Substitutions in a nanobody against a biotin carboxyl carrier protein

The target is the biotin carboxyl carrier protein subunit of acetyl-CoA carboxylase, from Pseudomonadota.

Target sequence: MASHIAGNVWQVLVHAGDSVKQGDALVVVESMKMEFPVTAPADGTVWKVFCNEGAQISAGQDLLVLQAGEDA

Starting nanobody, numbered sequentially along the chain: QVQLQESGGGLVQPGGSLTLSCAASGYTIISIQMGWFRQAPGKENEGVAAIDFFGEGITYADSVKGRFTISRDNAKDTVYLRMNSLKPEDTAIYYCASIILDLRSRKLRLYWGQGTQVTVSS

In silico complex, binder last:
Amino acid sequence: MASHIAGNVWQVLVHAGDSVKQGDALVVVESMKMEFPVTAPADGTVWKVFCNEGAQISAGQDLLVLQAGEDA
Amino acid sequence: QVQLQESGGGLVQPGGSLTLSCAASGYTIISIQMGWFRQAPGKENEGVAAIDFFGEGITYADSVKGRFTISRDNAKDTVYLRMNSLKPEDTAIYYCASIILDLRSRKLRLYWGQGTQVTVSS
Repeated sequence: MASHIAGNVWQVLVHAGDSVKQGDALVVVESMKMEFPVTAPADGTVWKVFCNEGAQISAGQDLLVLQAGEDA
Repeated sequence: QVQLQESGGGLVQPGGSLTLSCAASGYTIISIQMGWFRQAPGKENEGVAAIDFFGEGITYADSVKGRFTISRDNAKDTVYLRMNSLKPEDTAIYYCASIILDLRSRKLRLYWGQGTQVTVSS
């Protein structure tokens, strides 16, 4: 039976209020023995984190919110 | 809404080559990380390759190293998987996946496509 592809949150490396630089790892998603670091696309501030370590994630699921704090 | 569209699958002989592509579309989005997964009949999903936004963090499964190459074109929000020296065990549905930033909401989300079939058979 075909199943929904899902990943797991392996690590959450930030929390709300953290300042981040472009390239900083924010969350590491693990899918079938591959780790996918989710990195900051620009400098900013983590506004909210919706995911928890160990949780499965589904397509379209919110992971976190970044605010371009320094530039905005 | 965000959509990922895979293309390039098909039937190929052992030793042959295919290039898969996957375009992300949506209003005011950036694909942060893009990658490929595959599912063969009766097997669990296997990560194949991933590439980050800057092209610096490239990861391959051991089973495809040296044969597959991932690349991306950020202007088109498209990821490519060039598959060389294909073997019957590469037969699978290949799914594109992406971590996408919605620039208006600033939310990061994981998406994947509907898959494209690759069949390697003589």

All structures and binding effects here are model predictions, and experiments might show something different.

1. What does Y to W at position 111 do? In the starting nanobody, which is the first template, this CDR3 tyrosine rests against target G60. Predicted binding is about the same, so the template stays. Tryptophan also rests on G60, and its larger ring finds no additional partner.

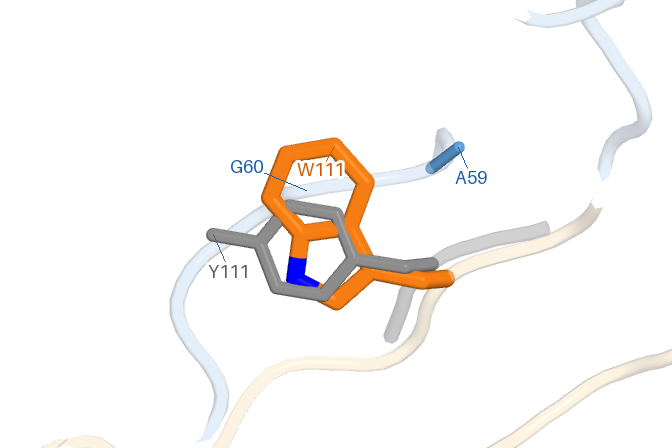
Y to W at position 111 near target A59 and G60, with the old side chain gray, the new one orange and target residues blue. Each close-up shows one of several predicted models, with close polar atoms joined by dashes; a bond that most other predictions lack is treated as absent in the text.

2. How does Q to W at position 33 fare? This CDR1 glutamine only grazes target F36, P37 and V38. The mutant ranks higher in the prediction and becomes the template. W33 packs against F36 and V38, probably because a broad aromatic ring covers this nonpolar strand better than an amide. Binder I32, F54 and T59 also gain contacts, while R106 and K107 lose some.

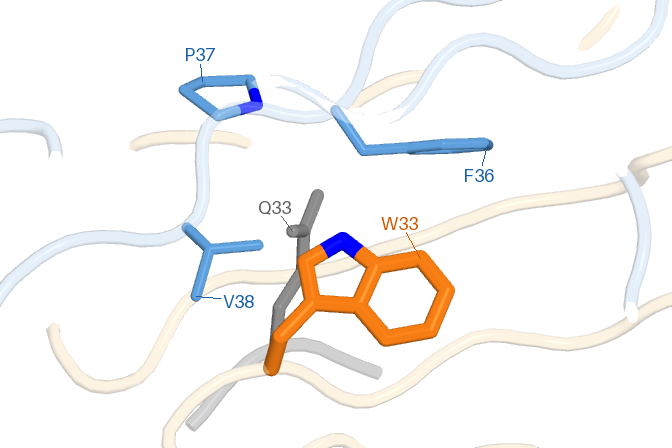
Q to W at position 33, with target F36, P37 and V38.

3. What follows from L to G at position 108? This CDR3 leucine packs against target L64 and L66, and its backbone hydrogen-bonds to the backbones of L63 and L64. The prediction hardly changes, and the template is kept. Glycine gives up the packing but retains the hydrogen bonds, suggesting that the main chain matters most here.

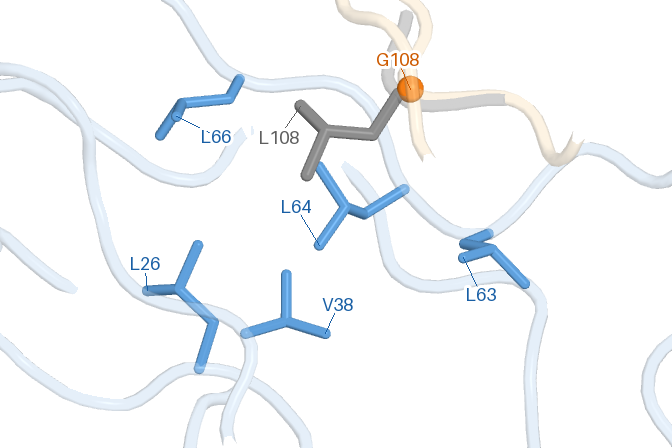
L to G at position 108, with target L63, L64 and L66.

4. What about L to N at position 108 together with R to H at position 109? Binder L108 pairs with the target strand at L63 and L64, while R109 lies against G60, Q61 and D62, forming a salt bridge with D62. The result is a large predicted loss, with no reliable bound structure. A polar amide among leucines or the removal of the salt bridge could be responsible; the two cannot be separated.

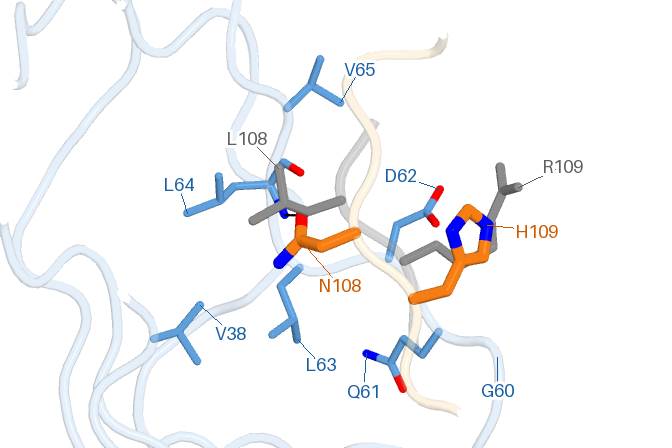
L to N at position 108 and R to H at position 109, with target residues including D62, L63 and L64.

5. How does L to P at position 108 compare? Again the residue replaced is the leucine that hydrogen-bonds to target L63 and L64. Predicted binding is much weaker, and the nanobody cannot be placed with confidence. Proline has no backbone NH to donate and restricts the chain's shape, so it probably disrupts the pairing that glycine preserves.

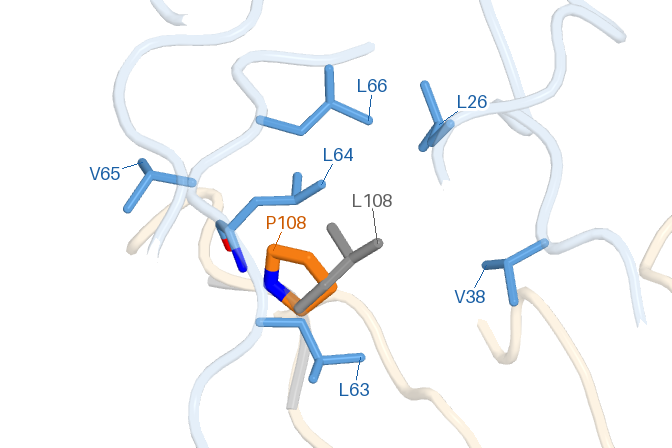
L to P at position 108, laid onto the template's pose, with target L63, L64, V65 and L66.

6. What happens with F to M at position 54 and L to Q at position 110? F54, in CDR2, touches target Q22 and P41. L110, in CDR3, packs against target I57 and makes backbone hydrogen bonds to G60 and Q61. This mutant comes out behind in the prediction, and its placement is uncertain. Glutamine may suit the nonpolar isoleucine poorly, though losing the ring at 54 could also contribute.

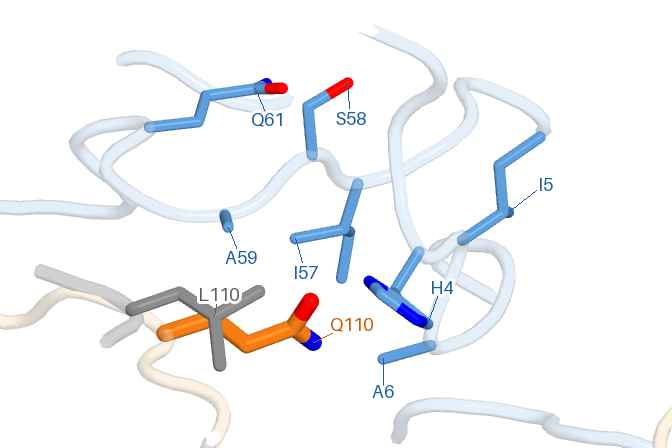
L to Q at position 110, with target A6, I57, S58 and A59.

7. Where do I to V at position 30 and L to E at position 110 lead? I30, in CDR1, just brushes target P41, while L110 sits against target I57. The mutant is expected to be a far weaker binder, and no dependable pose emerges. A charge beside a hydrophobic side chain seems a likelier cause than trimming a marginal contact, but neither substitution is tested alone.

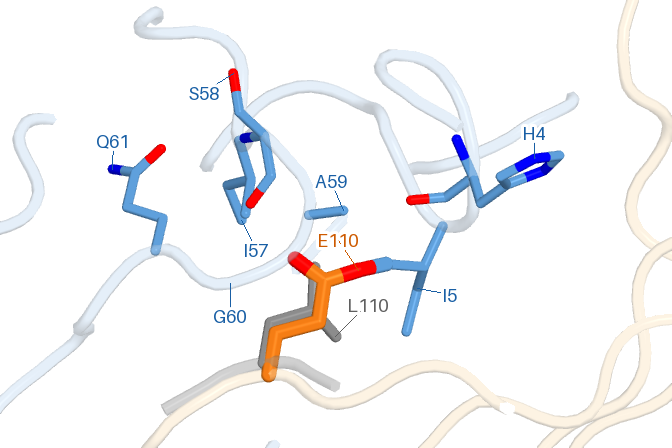
L to E at position 110, with target I57, A59, G60 and Q61.

8. What is the effect of F to L at position 54? The template's phenylalanine lies against target Q22 and P41. Predicted binding is essentially unchanged, and the template stays. Leucine keeps only a faint touch on Q22, so the ring's contacts appear dispensable. This shifts suspicion in mutant 6 toward position 110, although methionine may behave differently from leucine.

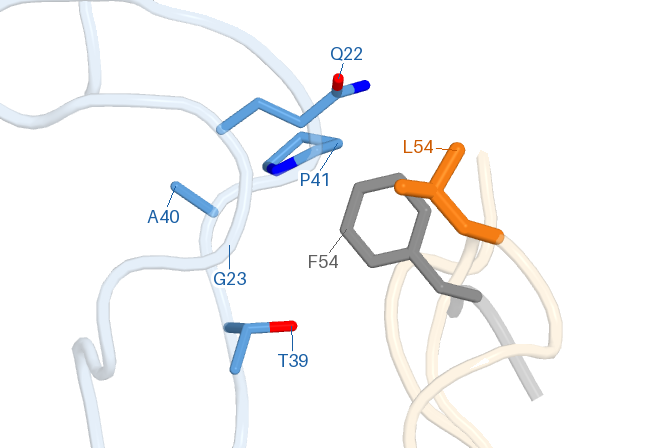
F to L at position 54, with target Q22 and P41.

9. How does the design respond to I to E at position 99? This CDR3 isoleucine packs against target V38 and L63. The mutant ranks far lower in the prediction and has no trustworthy pose. Those two hydrocarbon side chains offer a carboxylate nothing in exchange for the water it would shed, which probably explains the loss.

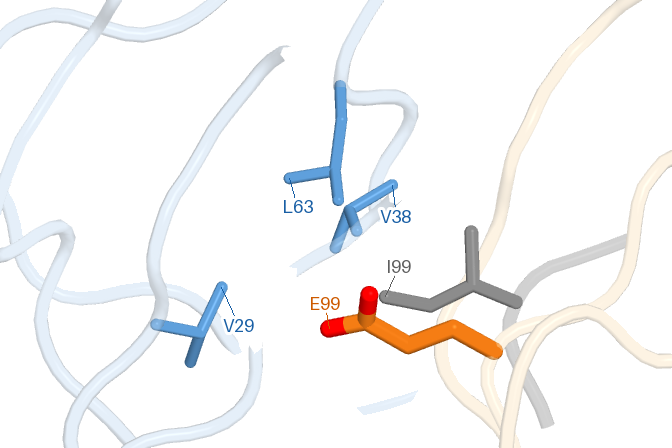
I to E at position 99, with target V29, V38 and L63.

10. What comes of L to R at position 103 with K to Y at position 107? Both are in CDR3, where L103 has no consistent target contact and K107 forms a salt bridge with target D62. The pair gives a large predicted gain and becomes the template. Y107 packs against target F50, D62 and V65, while R103 only skims A68 and G69. The pose also shifts: binder W33 trades V38 for A6, T59 packs against M32 and hydrogen-bonds to its backbone, and F54 leaves Q22 and P41. Aromatic packing may outweigh the lost salt bridge, but the gain belongs to the pair.

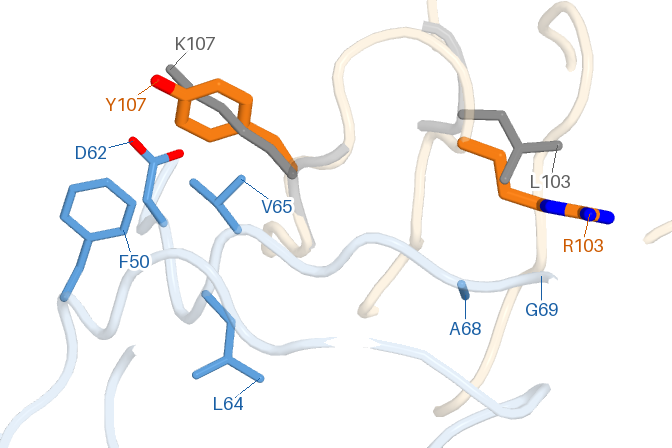
K to Y at position 107 and L to R at position 103, with target F50, D62, V65, A68 and G69.

11. What about D to E at position 52 plus R to Y at position 109? D52, in CDR2, makes slight contact with target F36. R109 lies against G60 and holds a salt bridge to D62. Predicted binding is far weaker, with no credible bound arrangement. As in mutant 4, the arginine's charge pairing is removed, a plausible shared cause, though each mutant carries a second substitution.

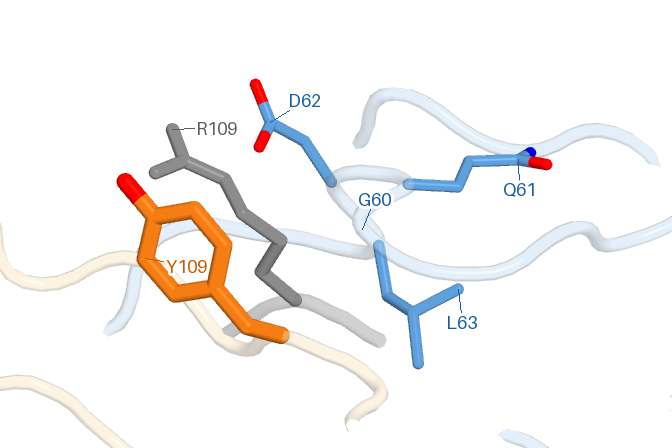
R to Y at position 109, with target G60, Q61 and D62.

12. How do I to Y at position 30 and L to E at position 110 perform? In this template I30 packs against target P41, and L110 nestles among target A6, I57, S58 and A59. The mutant falls far behind in the prediction, and its pose is unresolved. The glutamate shared with mutant 7 suggests that this site rejects a buried charge, although the bulky tyrosine may add to the loss.

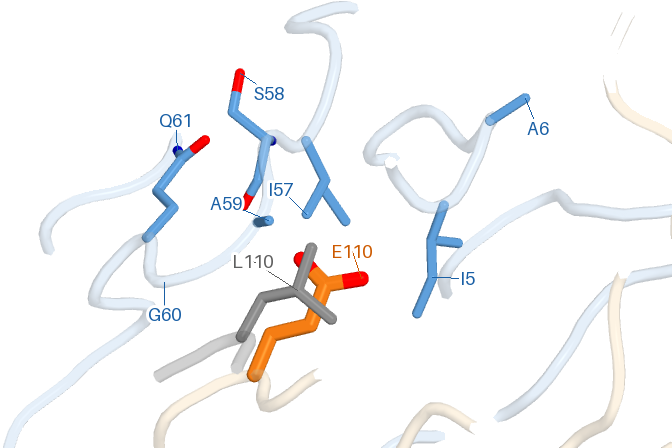
L to E at position 110, with target A6, I57, S58 and A59.

13. What does L to I at position 108 change? The leucine now packs against target L63 and L64 as well as pairing with their backbones. The outcome is a predicted loss. Isoleucine keeps the hydrogen bonds but trades packing on L63 for L66. Binder A50 and T59 also lose F36, and T59 loses its hydrogen bond to M32. Since glycine is tolerated in an earlier template, awkward fit of the branched side chain seems likelier than a need for leucine's packing.

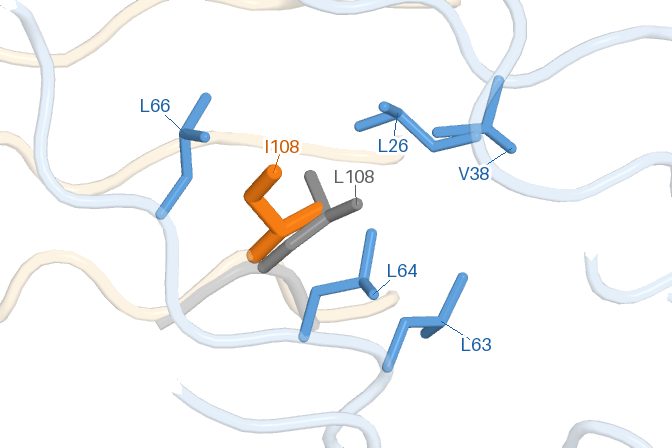
L to I at position 108, with target L63, L64 and L66.

14. What results from G to I at position 57? This CDR2 glycine is only lightly in touch with target M34 and F36. The mutant is expected to be a stronger binder and becomes the template. The new isoleucine packs against M34, F36 and P37, probably covering nonpolar surface that glycine leaves exposed.

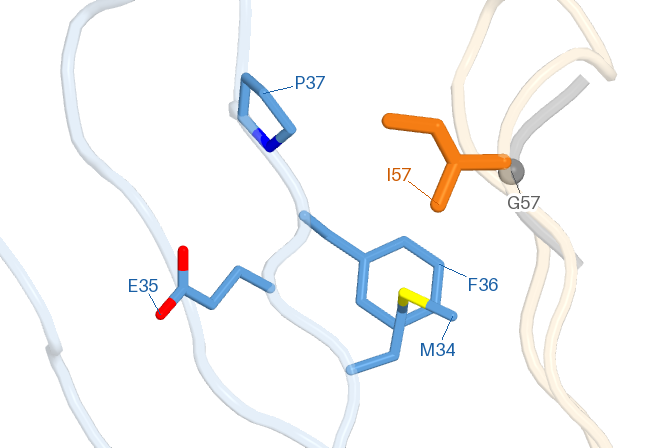
G to I at binder position 57, with target M34, F36 and P37.

15. How does R to M at position 106 turn out? This CDR3 arginine makes a backbone hydrogen bond with target L66, packs against L66 and Q67, and forms a salt bridge with D71. Predicted binding is weaker. Methionine keeps both interactions with L66 but loses Q67 and D71, and binder L101 slips off L66. The charged tip therefore seems to contribute something that a neutral chain cannot.

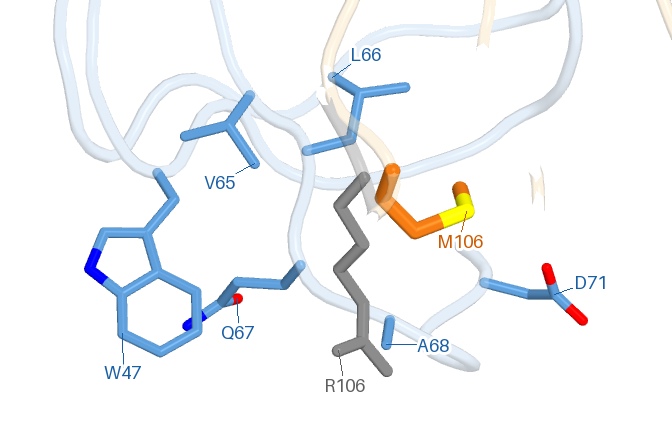
R to M at position 106, with target L66, Q67 and D71.

16. What happens with W to P at position 33 and F to Y at position 53? W33 packs against target A6 and F36, while F53, in CDR2, makes no lasting contact. The prediction shows a large loss. P33 reaches F36 but not A6, and Y53 remains unengaged. Binder F37 loses M32, and L101 and R106 stop packing against L66, though R106 gains A68. Replacing the large ring with a small, rigid proline is the likelier cause, but it is not isolated.

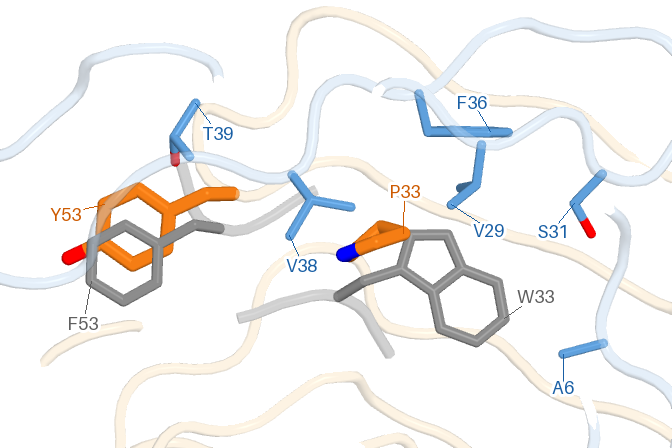
W to P at position 33, with target A6, F36 and V38.

17. What does L to Y at position 101 bring? This CDR3 leucine packs against target P41 and L66. The mutant ranks about level in the prediction, so the template stays. Tyrosine keeps both contacts and adds a hydrogen bond to the L66 backbone, while binder R106 loses its packing on L66. These changes may cancel.

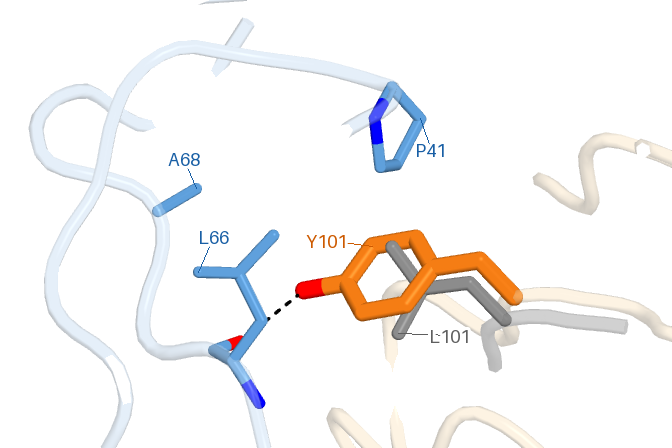
L to Y at position 101, with target P41 and L66.

The best design is mutant 14, which ranks far above the starting nanobody in the prediction and has a confidently modelled interface. It carries Q to W at position 33, G to I at position 57, L to R at position 103 and K to Y at position 107.

Final sequence: QVQLQESGGGLVQPGGSLTLSCAASGYTIISIWMGWFRQAPGKENEGVAAIDFFGEIITYADSVKGRFTISRDNAKDTVYLRMNSLKPEDTAIYYCASIILDRRSRYLRLYWGQGTQVTVSS

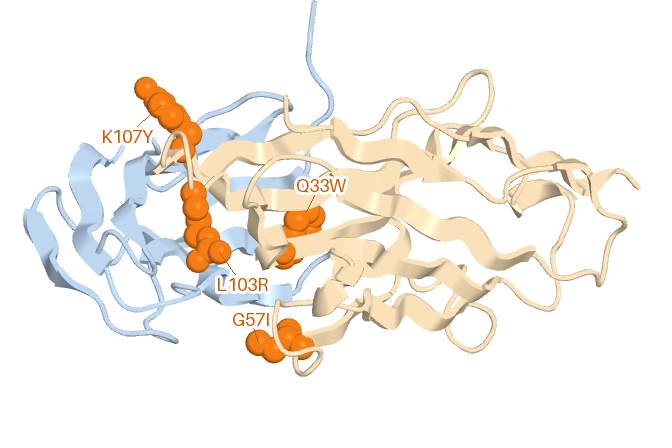
The final complex, with the target pale blue, the nanobody pale orange and side chains that differ from the start as orange spheres.

The predictions favor a CDR3 whose positions 106, 108 and 110 pair backbone to backbone with the target between G60 and L66. Along this stretch, they favor arginine at 106 facing target D71 and leucine at 108. Substitutions tested only in pairs also point to tyrosine at 107 against target F50 and V65, arginine at 109 facing D62, and leucine at 110 against A6 and I57.

On the target's nonpolar surface around M34, F36 and V38, the predictions favor hydrophobic cover from binder W33, I57 and I99. Binder positions 54, 101 and 111 each accept the similar side chain tested alone, without predicted benefit. They argue against proline or isoleucine at 108, glutamate at 99 and methionine at 106. With less certainty, they also disfavor polar or acidic residues at 110, loss of the charge at 109 and proline at 33.